# Editing a nanobody against the ribonuclease P protein

The target is the protein component of ribonuclease P from Pseudomonadota, part of the enzyme that trims precursor tRNAs. Its site spans a helix carrying Y33, Q34, F37 and D38, strands carrying R42, L51 and L102, and a loop running through A65, S67, K69 and R70. Another helix supplies target K125 and K129, so the surface mixes hydrophobic patches with positive charge.

Target sequence: MVDQKKDLPRHLSRKKKTRGLPKQAKLLKAADYQYVFDKAVRSSDACFTVLARVGSQDMARLGMAFSKKRVKLAVARNRLKRITRESFRLTENKFRADYVVLAGPQCVRASNRQLFQSLENHWQKLGKKCEKLS

Starting nanobody: QVQLQESGGGLVQAGGSLRLSCAASGNISSNPSYGWYRQAPGKERELVAGIFSNDYTVYADSVKGRFTISRDNAKNTVYLQMNSLKPEDTAVYYCAVLTPSPRNPDILDQYWGQGTQVTVSS

Backbone model:
Amino acid sequence: MVDQKKDLPRHLSRKKKTRGLPKQAKLLKAADYQYVFDKAVRSSDACFTVLARVGSQDMARLGMAFSKKRVKLAVARNRLKRITRESFRLTENKFRADYVVLAGPQCVRASNRQLFQSLENHWQKLGKKCEKLS
Amino acid sequence: QVQLQESGGGLVQAGGSLRLSCAASGNISSNPSYGWYRQAPGKERELVAGIFSNDYTVYADSVKGRFTISRDNAKNTVYLQMNSLKPEDTAVYYCAVLTPSPRNPDILDQYWGQGTQVTVSS
């Protein structure tokens, strides 16, 4: 039904944008992880190890591989996932690659600032390495 | 410089079990990543199960709940426990290791085994 003059104005139905990653920006299936696993470059520090491969899609994509063996508490894994997704989303100039993030030995003890700084360094460093390969 | 030796393949009836082993030797980092791949006739090689350096595992949907990847880093050995086998699991199974290059640890080198045949009869 079309209402020419009585359409609810967009501002009345407007919600604050809560920005998660769209599905297309996530590595969801084993085949997505296989792509990176078959041929990757890596960047590693005390907080994270990140693997990357020049993407098969026209956008950067994120997979997170936080194991229970490295990060025992679910709340700690959820914190790391939140910080990783937020850093990935907010870094708009990432190279179009598939990235897989693994926990480093100090990730649980690191501050949020340290975790964000680590991820930003990894996105930039891996972007350069992937660009050289593309 | 890196050699991989698979073992444990063979003929098994549907519903049966097999355990594959893959021993890696040569210049391998202390904490590599491993994968088990398979290739059936006329099909492309696919990842069946992978284990990252931090022990995070991934599985193809077709094997979830039936197959388990594990490893023993002291022996540089990766395992694939295959339960509830089906005829469609028939393939040559390959192990692979992904390890930092000695010259540039930011580059990962991948090495392959020769493969072991798994045949599941109905």

The structures and binding effects described here are all computed predictions, not measurements. Each trial edits the template, meaning the best design so far. Numbering is sequential along each chain rather than by an antibody scheme, and residues below belong to the binder unless marked as the target's.

## Trial 1: N54D/N104D

Problem: In CDR2, N54 hydrogen-bonds with target A65 and S67 and rests against target L102. N104, in CDR3, has no steady partner. What happens when both become aspartate?

Solution: The pair is predicted to be advantageous and becomes the template. D54 trades the bond to target A65 for one to the backbone of target A103, while D104 grazes target K129. Negative charge plausibly suits this basic surface, though either edit could be responsible.

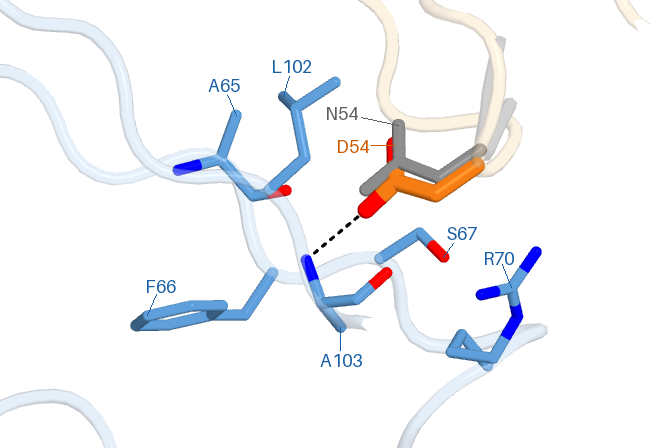
N54D near target A65, S67, R70 and A103, with the old side chain gray, the new one orange and target residues blue. Throughout, dashed lines are the polar contacts of just the one model drawn; the text counts only contacts that most of the models share.

## Trial 2: S33F/L98I

Problem: S33 in CDR1 and L98 in CDR3 both lie against target F37. How do an aromatic ring and a beta-branched side chain fare there?

Solution: The variant scores far below the template and is dropped. It cannot be placed reliably on the target, so crowding around target F37 is only a guess.

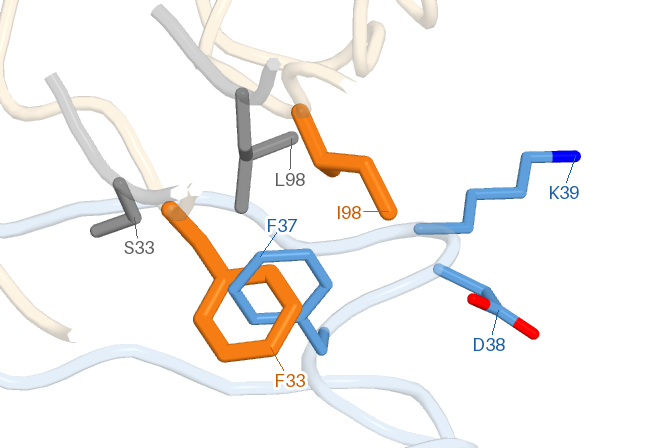
S33F/L98I, overlaid on the template's pose, beside target F37, D38 and K39.

## Trial 3: D54S/L98F

Problem: D54 bonds with target S67 and A103, and L98 touches target F37. What if the first shrinks and the second grows?

Solution: This is predicted to be very damaging, and the template stays. S54 bonds with target A65 and S67, and F98 still meets target F37. However, Y37 loses target D38, and D55 loses its salt bridge to target K69. The edits may cost more through their neighbours than directly.

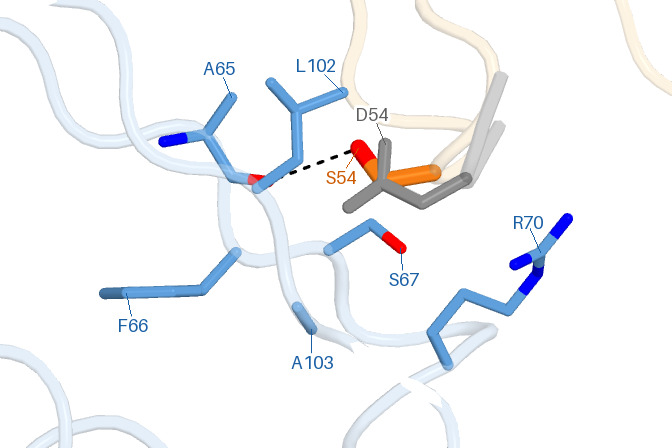
D54S among target A65, S67, L102 and A103.

## Trial 4: D54E/Y59A

Problem: D54 sits against target L102 while bonding to target S67 and A103. Y59, also in CDR2, only brushes target A30. What comes of lengthening the acid and removing the ring?

Solution: The result scores far below the template and is discarded. E54 gains a salt bridge to target R70 but loses the bond to target A103, and A59 remains marginal. Reach may matter as much as charge at 54, or the tyrosine may support the nanobody's fold.

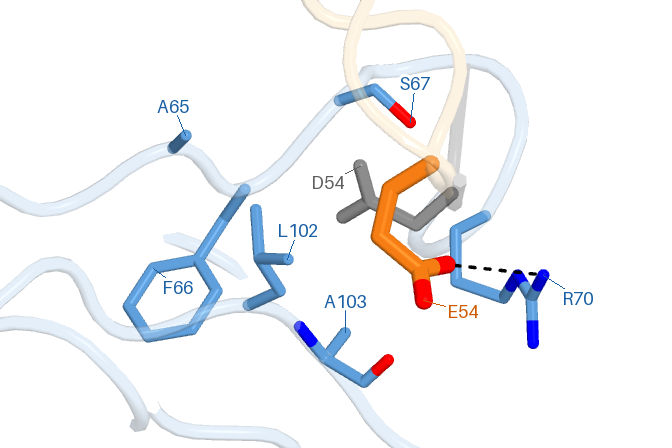
D54E with target S67, R70, L102 and A103.

## Trial 5: Y56L/L98F

Problem: CDR2's Y56 lies along target A65, F66 and S67, while L98 meets target F37. What if aromatic and aliphatic character switch places?

Solution: The switch is predicted to be highly damaging and is not kept. No dependable model of the complex emerges, so contacts cannot explain the loss. L98F has now appeared in two poor variants, but never alone.

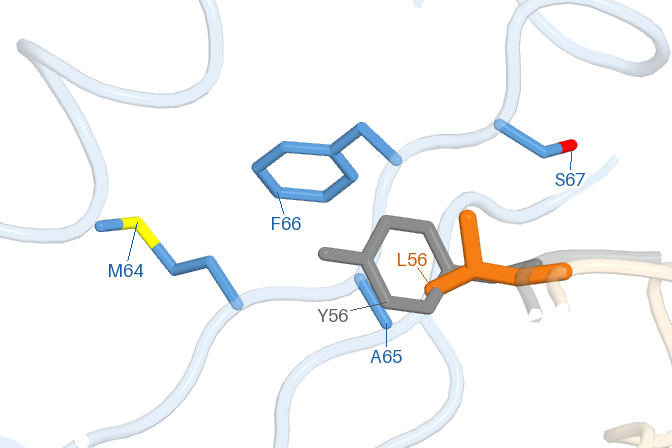
Y56L beside target M64, A65, F66 and S67.

## Trial 6: Y34D/Q110N

Problem: Y34 in CDR1 skims target F37, and Q110 in CDR3 leans on target D38. What do shorter polar side chains do here?

Solution: This design scores above the template and replaces it. D34 stays peripheral, while N110 hydrogen-bonds to the backbone of target F37 and D38. Framework L47 gains contact with target F37 as L98 loses it. The shorter amide may fit the helix end more closely, although Y34D could also contribute.

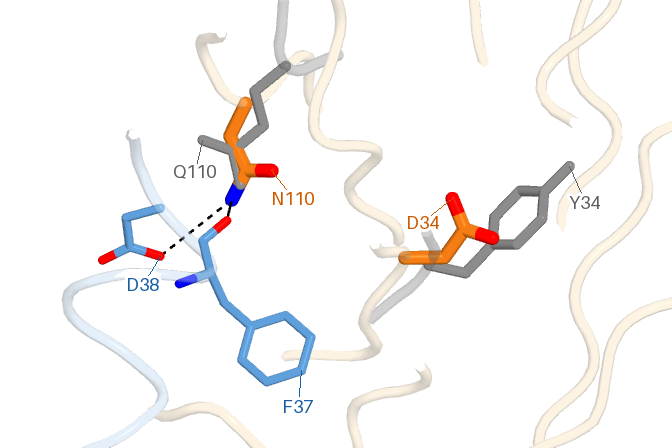
Q110N and Y34D around target F37 and D38.

## Trial 7: Y56F/D106A

Problem: Y56 covers target A65, F66 and S67. In CDR3, D106 holds target R42 through a backbone hydrogen bond and a salt bridge. Do the hydroxyl and the carboxylate matter?

Solution: Removing both is predicted to be damaging, so the template stands. F56 keeps the same neighbours, but A106 hardly reaches target R42, and D104 loses its salt bridge to target K129. A looser CDR3 is one possible cause, and the missing hydroxyl is another.

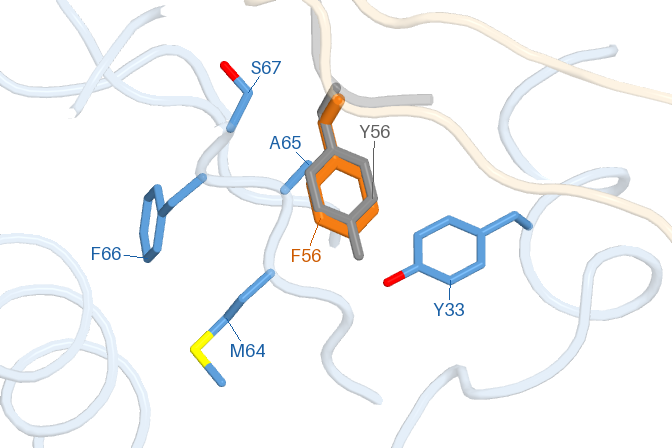
Y56F with target Y33, A65, F66 and S67.

## Trial 8: D55H/D106E

Problem: D55 forms a salt bridge with target K69, as D106 does with target R42. What follows if one becomes histidine and the other a longer acid?

Solution: The pair scores far below the template and is set aside. Its position on the target is too uncertain to read contacts. Histidine would presumably forfeit the attraction to the lysine, but its effect cannot be separated from the glutamate's.

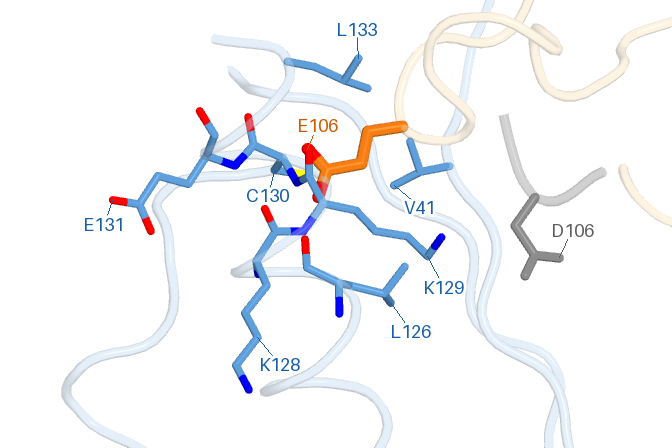
D106E, superimposed on the template's pose, near target V41, K128 and K129.

## Trial 9: D104F/L108D

Problem: D104 pairs with target K129. L108 rests on target A40 and R42, bonding backbone to backbone with the alanine. How does CDR3 respond when its charge and hydrophobic bulk are rearranged?

Solution: The predicted effect is severely damaging, and the template is unchanged. There is no trustworthy pose to inspect. An aspartate at 108 might have to shed water without replacing the leucine's packing, while F104 cannot form a salt bridge.

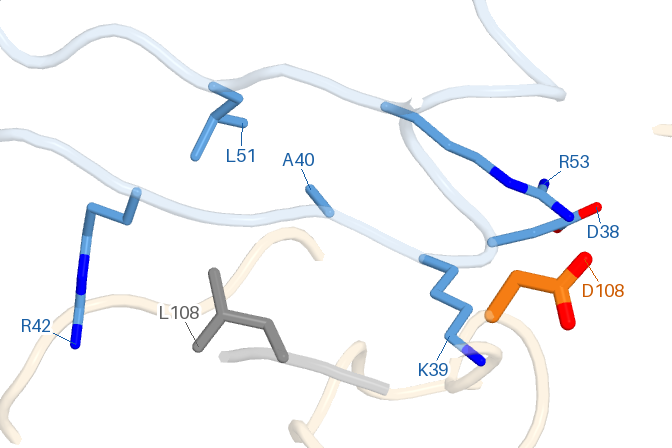
L108D, laid onto the template's pose, near target A40, R42 and L51.

## Trial 10: S33A/D106A

Problem: S33 touches target F37, and D106 engages target R42 through both backbone and side chain. What does alanine do at each?

Solution: The edits are predicted to be tolerated, scoring about level with the template, which is retained. A33 still touches target F37. A106 keeps the backbone bond to target R42 and meets target K129, so the salt bridge at 106 looks dispensable. This shifts suspicion in trial 7 toward Y56F, without proving it.

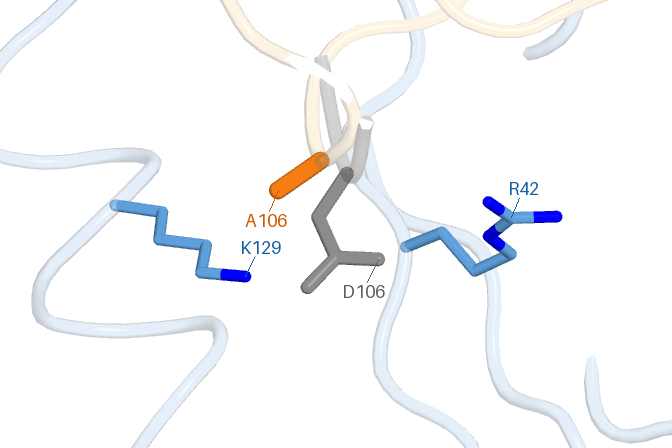
D106A beside target R42 and K129.

## Trial 11: Y56W/L98M

Problem: Y56 lines target A65, F66 and S67, and L98 now rests against target K39. What do a larger ring and a more flexible chain bring?

Solution: Together they score far below the template and are rejected. W56 reaches target Y33 but leaves target F66, and M98 moves to target F37. F52 loses target L51, and D54 loses its bond to target A103, suggesting that CDR2 is displaced.

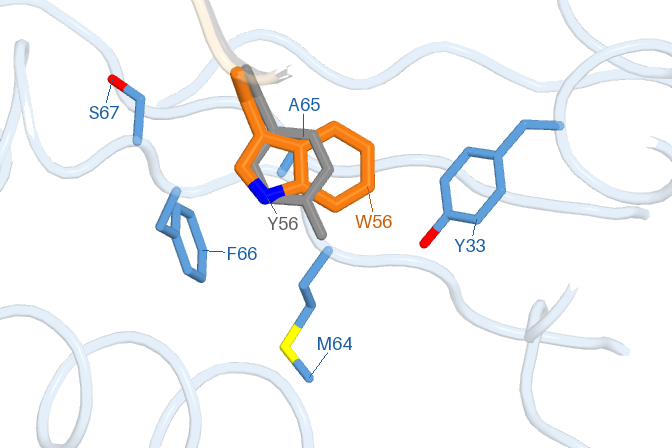
Y56W among target Y33, A65, F66 and S67.

## Trial 12: Y59D/I107V

Problem: Y59 grazes target A30, while I107 in CDR3 lightly contacts target A40, V41 and L133. How much do these fringe positions count?

Solution: Both changes together are predicted to be tolerated, with no clear gain, so the template remains. Their contacts stay faint, and D104 loses its salt bridge to target K129 at no evident cost. The ring at 59 seems unnecessary, making D54E the likelier culprit in trial 4.

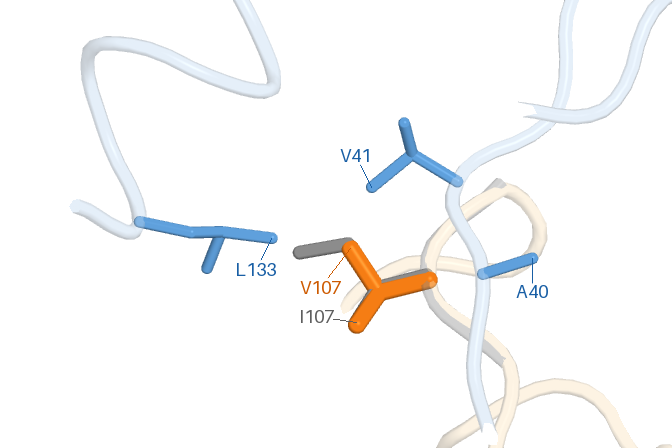
I107V near target A40, V41 and L133.

## Trial 13: D54M/D106E

Problem: D54 bonds with target S67 and A103 and touches target R70, while D106 pairs with target R42. What happens with longer side chains at both?

Solution: The variant scores below the template and goes no further. M54 exchanges those contacts for packing against target K69, and E106 retains only the backbone bond. Neither seems to reproduce the aspartate's fit, though trial 10 suggests that losing the salt bridge at 106 need not be costly.

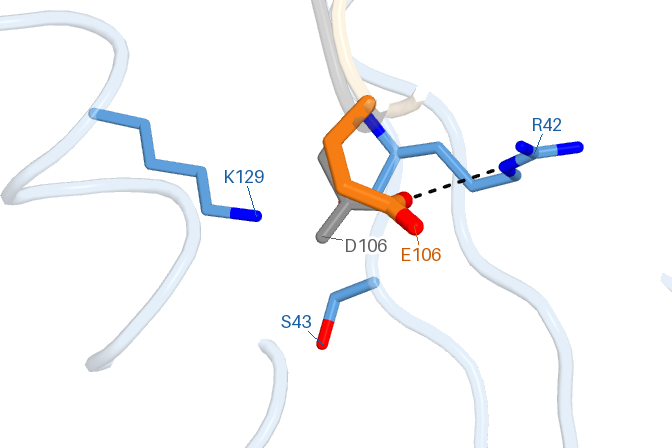
D106E with target R42, S43 and K129.

## Trial 14: Y56V/D109Q

Problem: Y56 lies across target A65, F66 and S67, and CDR3's D109 forms a salt bridge with target K39. What if the ring and the charge both go?

Solution: The combination is predicted to be damaging, leaving the template in place. V56 touches the same residues, but Q109 has no stable partner, and F52 loses target L51 and V100. Both the lost charge pair and valine's smaller surface could contribute.

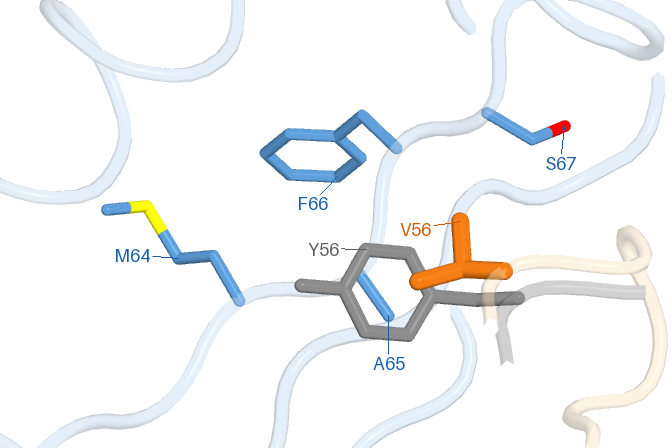
Y56V alongside target M64, A65, F66 and S67.

## Trial 15: P32V/F52L

Problem: P32 in CDR1 touches target L51. F52 in CDR2 spreads across target Y33, F37, L51, A65, V100 and L102. How do two aliphatic replacements compare?

Solution: They score above the template and are carried forward. V32 keeps target L51, while L52 touches only target F37 and L102. L98 returns to target F37, and P100 to target R42. The contacts alone do not explain the gain, but a smaller side chain or a freer CDR1 may let the loops settle.

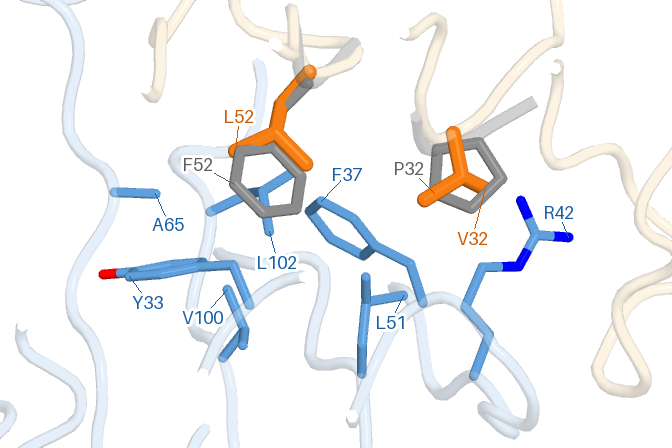
F52L and P32V with target Y33, F37, L51 and L102.

## The final design

The best design is that of trial 15, carrying P32V/Y34D/F52L/N54D/N104D/Q110N. It scores far above the starting nanobody, and its interface is predicted with confidence.

Final sequence: QVQLQESGGGLVQAGGSLRLSCAASGNISSNVSDGWYRQAPGKERELVAGILSDDYTVYADSVKGRFTISRDNAKNTVYLQMNSLKPEDTAVYYCAVLTPSPRDPDILDNYWGQGTQVTVSS

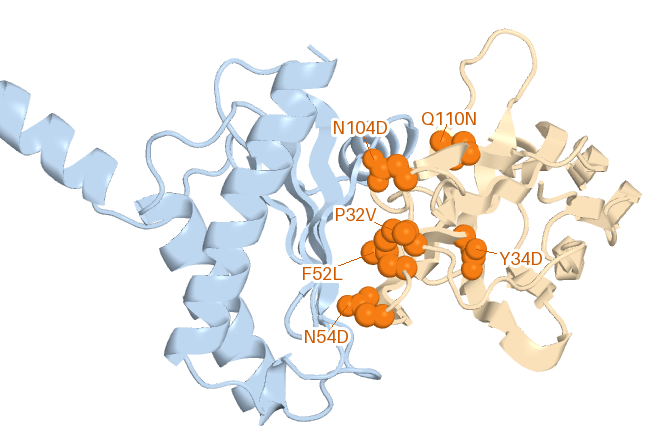
The final complex, with the target pale blue, the binder pale orange and side chains that differ from the start as orange spheres.

## What this target wants

The predictions favor modestly sized side chains around target F37: S33 and leucines at 47, 52 and 98. Along the target's A65–R70 loop, they favor aspartates at 54 and 55 and tyrosine at 56. In CDR3, they favor backbone bonding from 105 and 106 to target R42, hydrophobic packing at 108, and a short amide at 110 that reaches the target's backbone.

Because edits came in pairs, each preference is an inference. Every variant replacing D54, Y56 or L98 scores lower, so those are best left alone, and removing the acids at 55 or 109 or adding one at 108 also looks risky. Positions 59 and 107 appear more forgiving, as does alanine at 106. Overall, the predictions favor short acids at the basic rim and an uncrowded hydrophobic centre.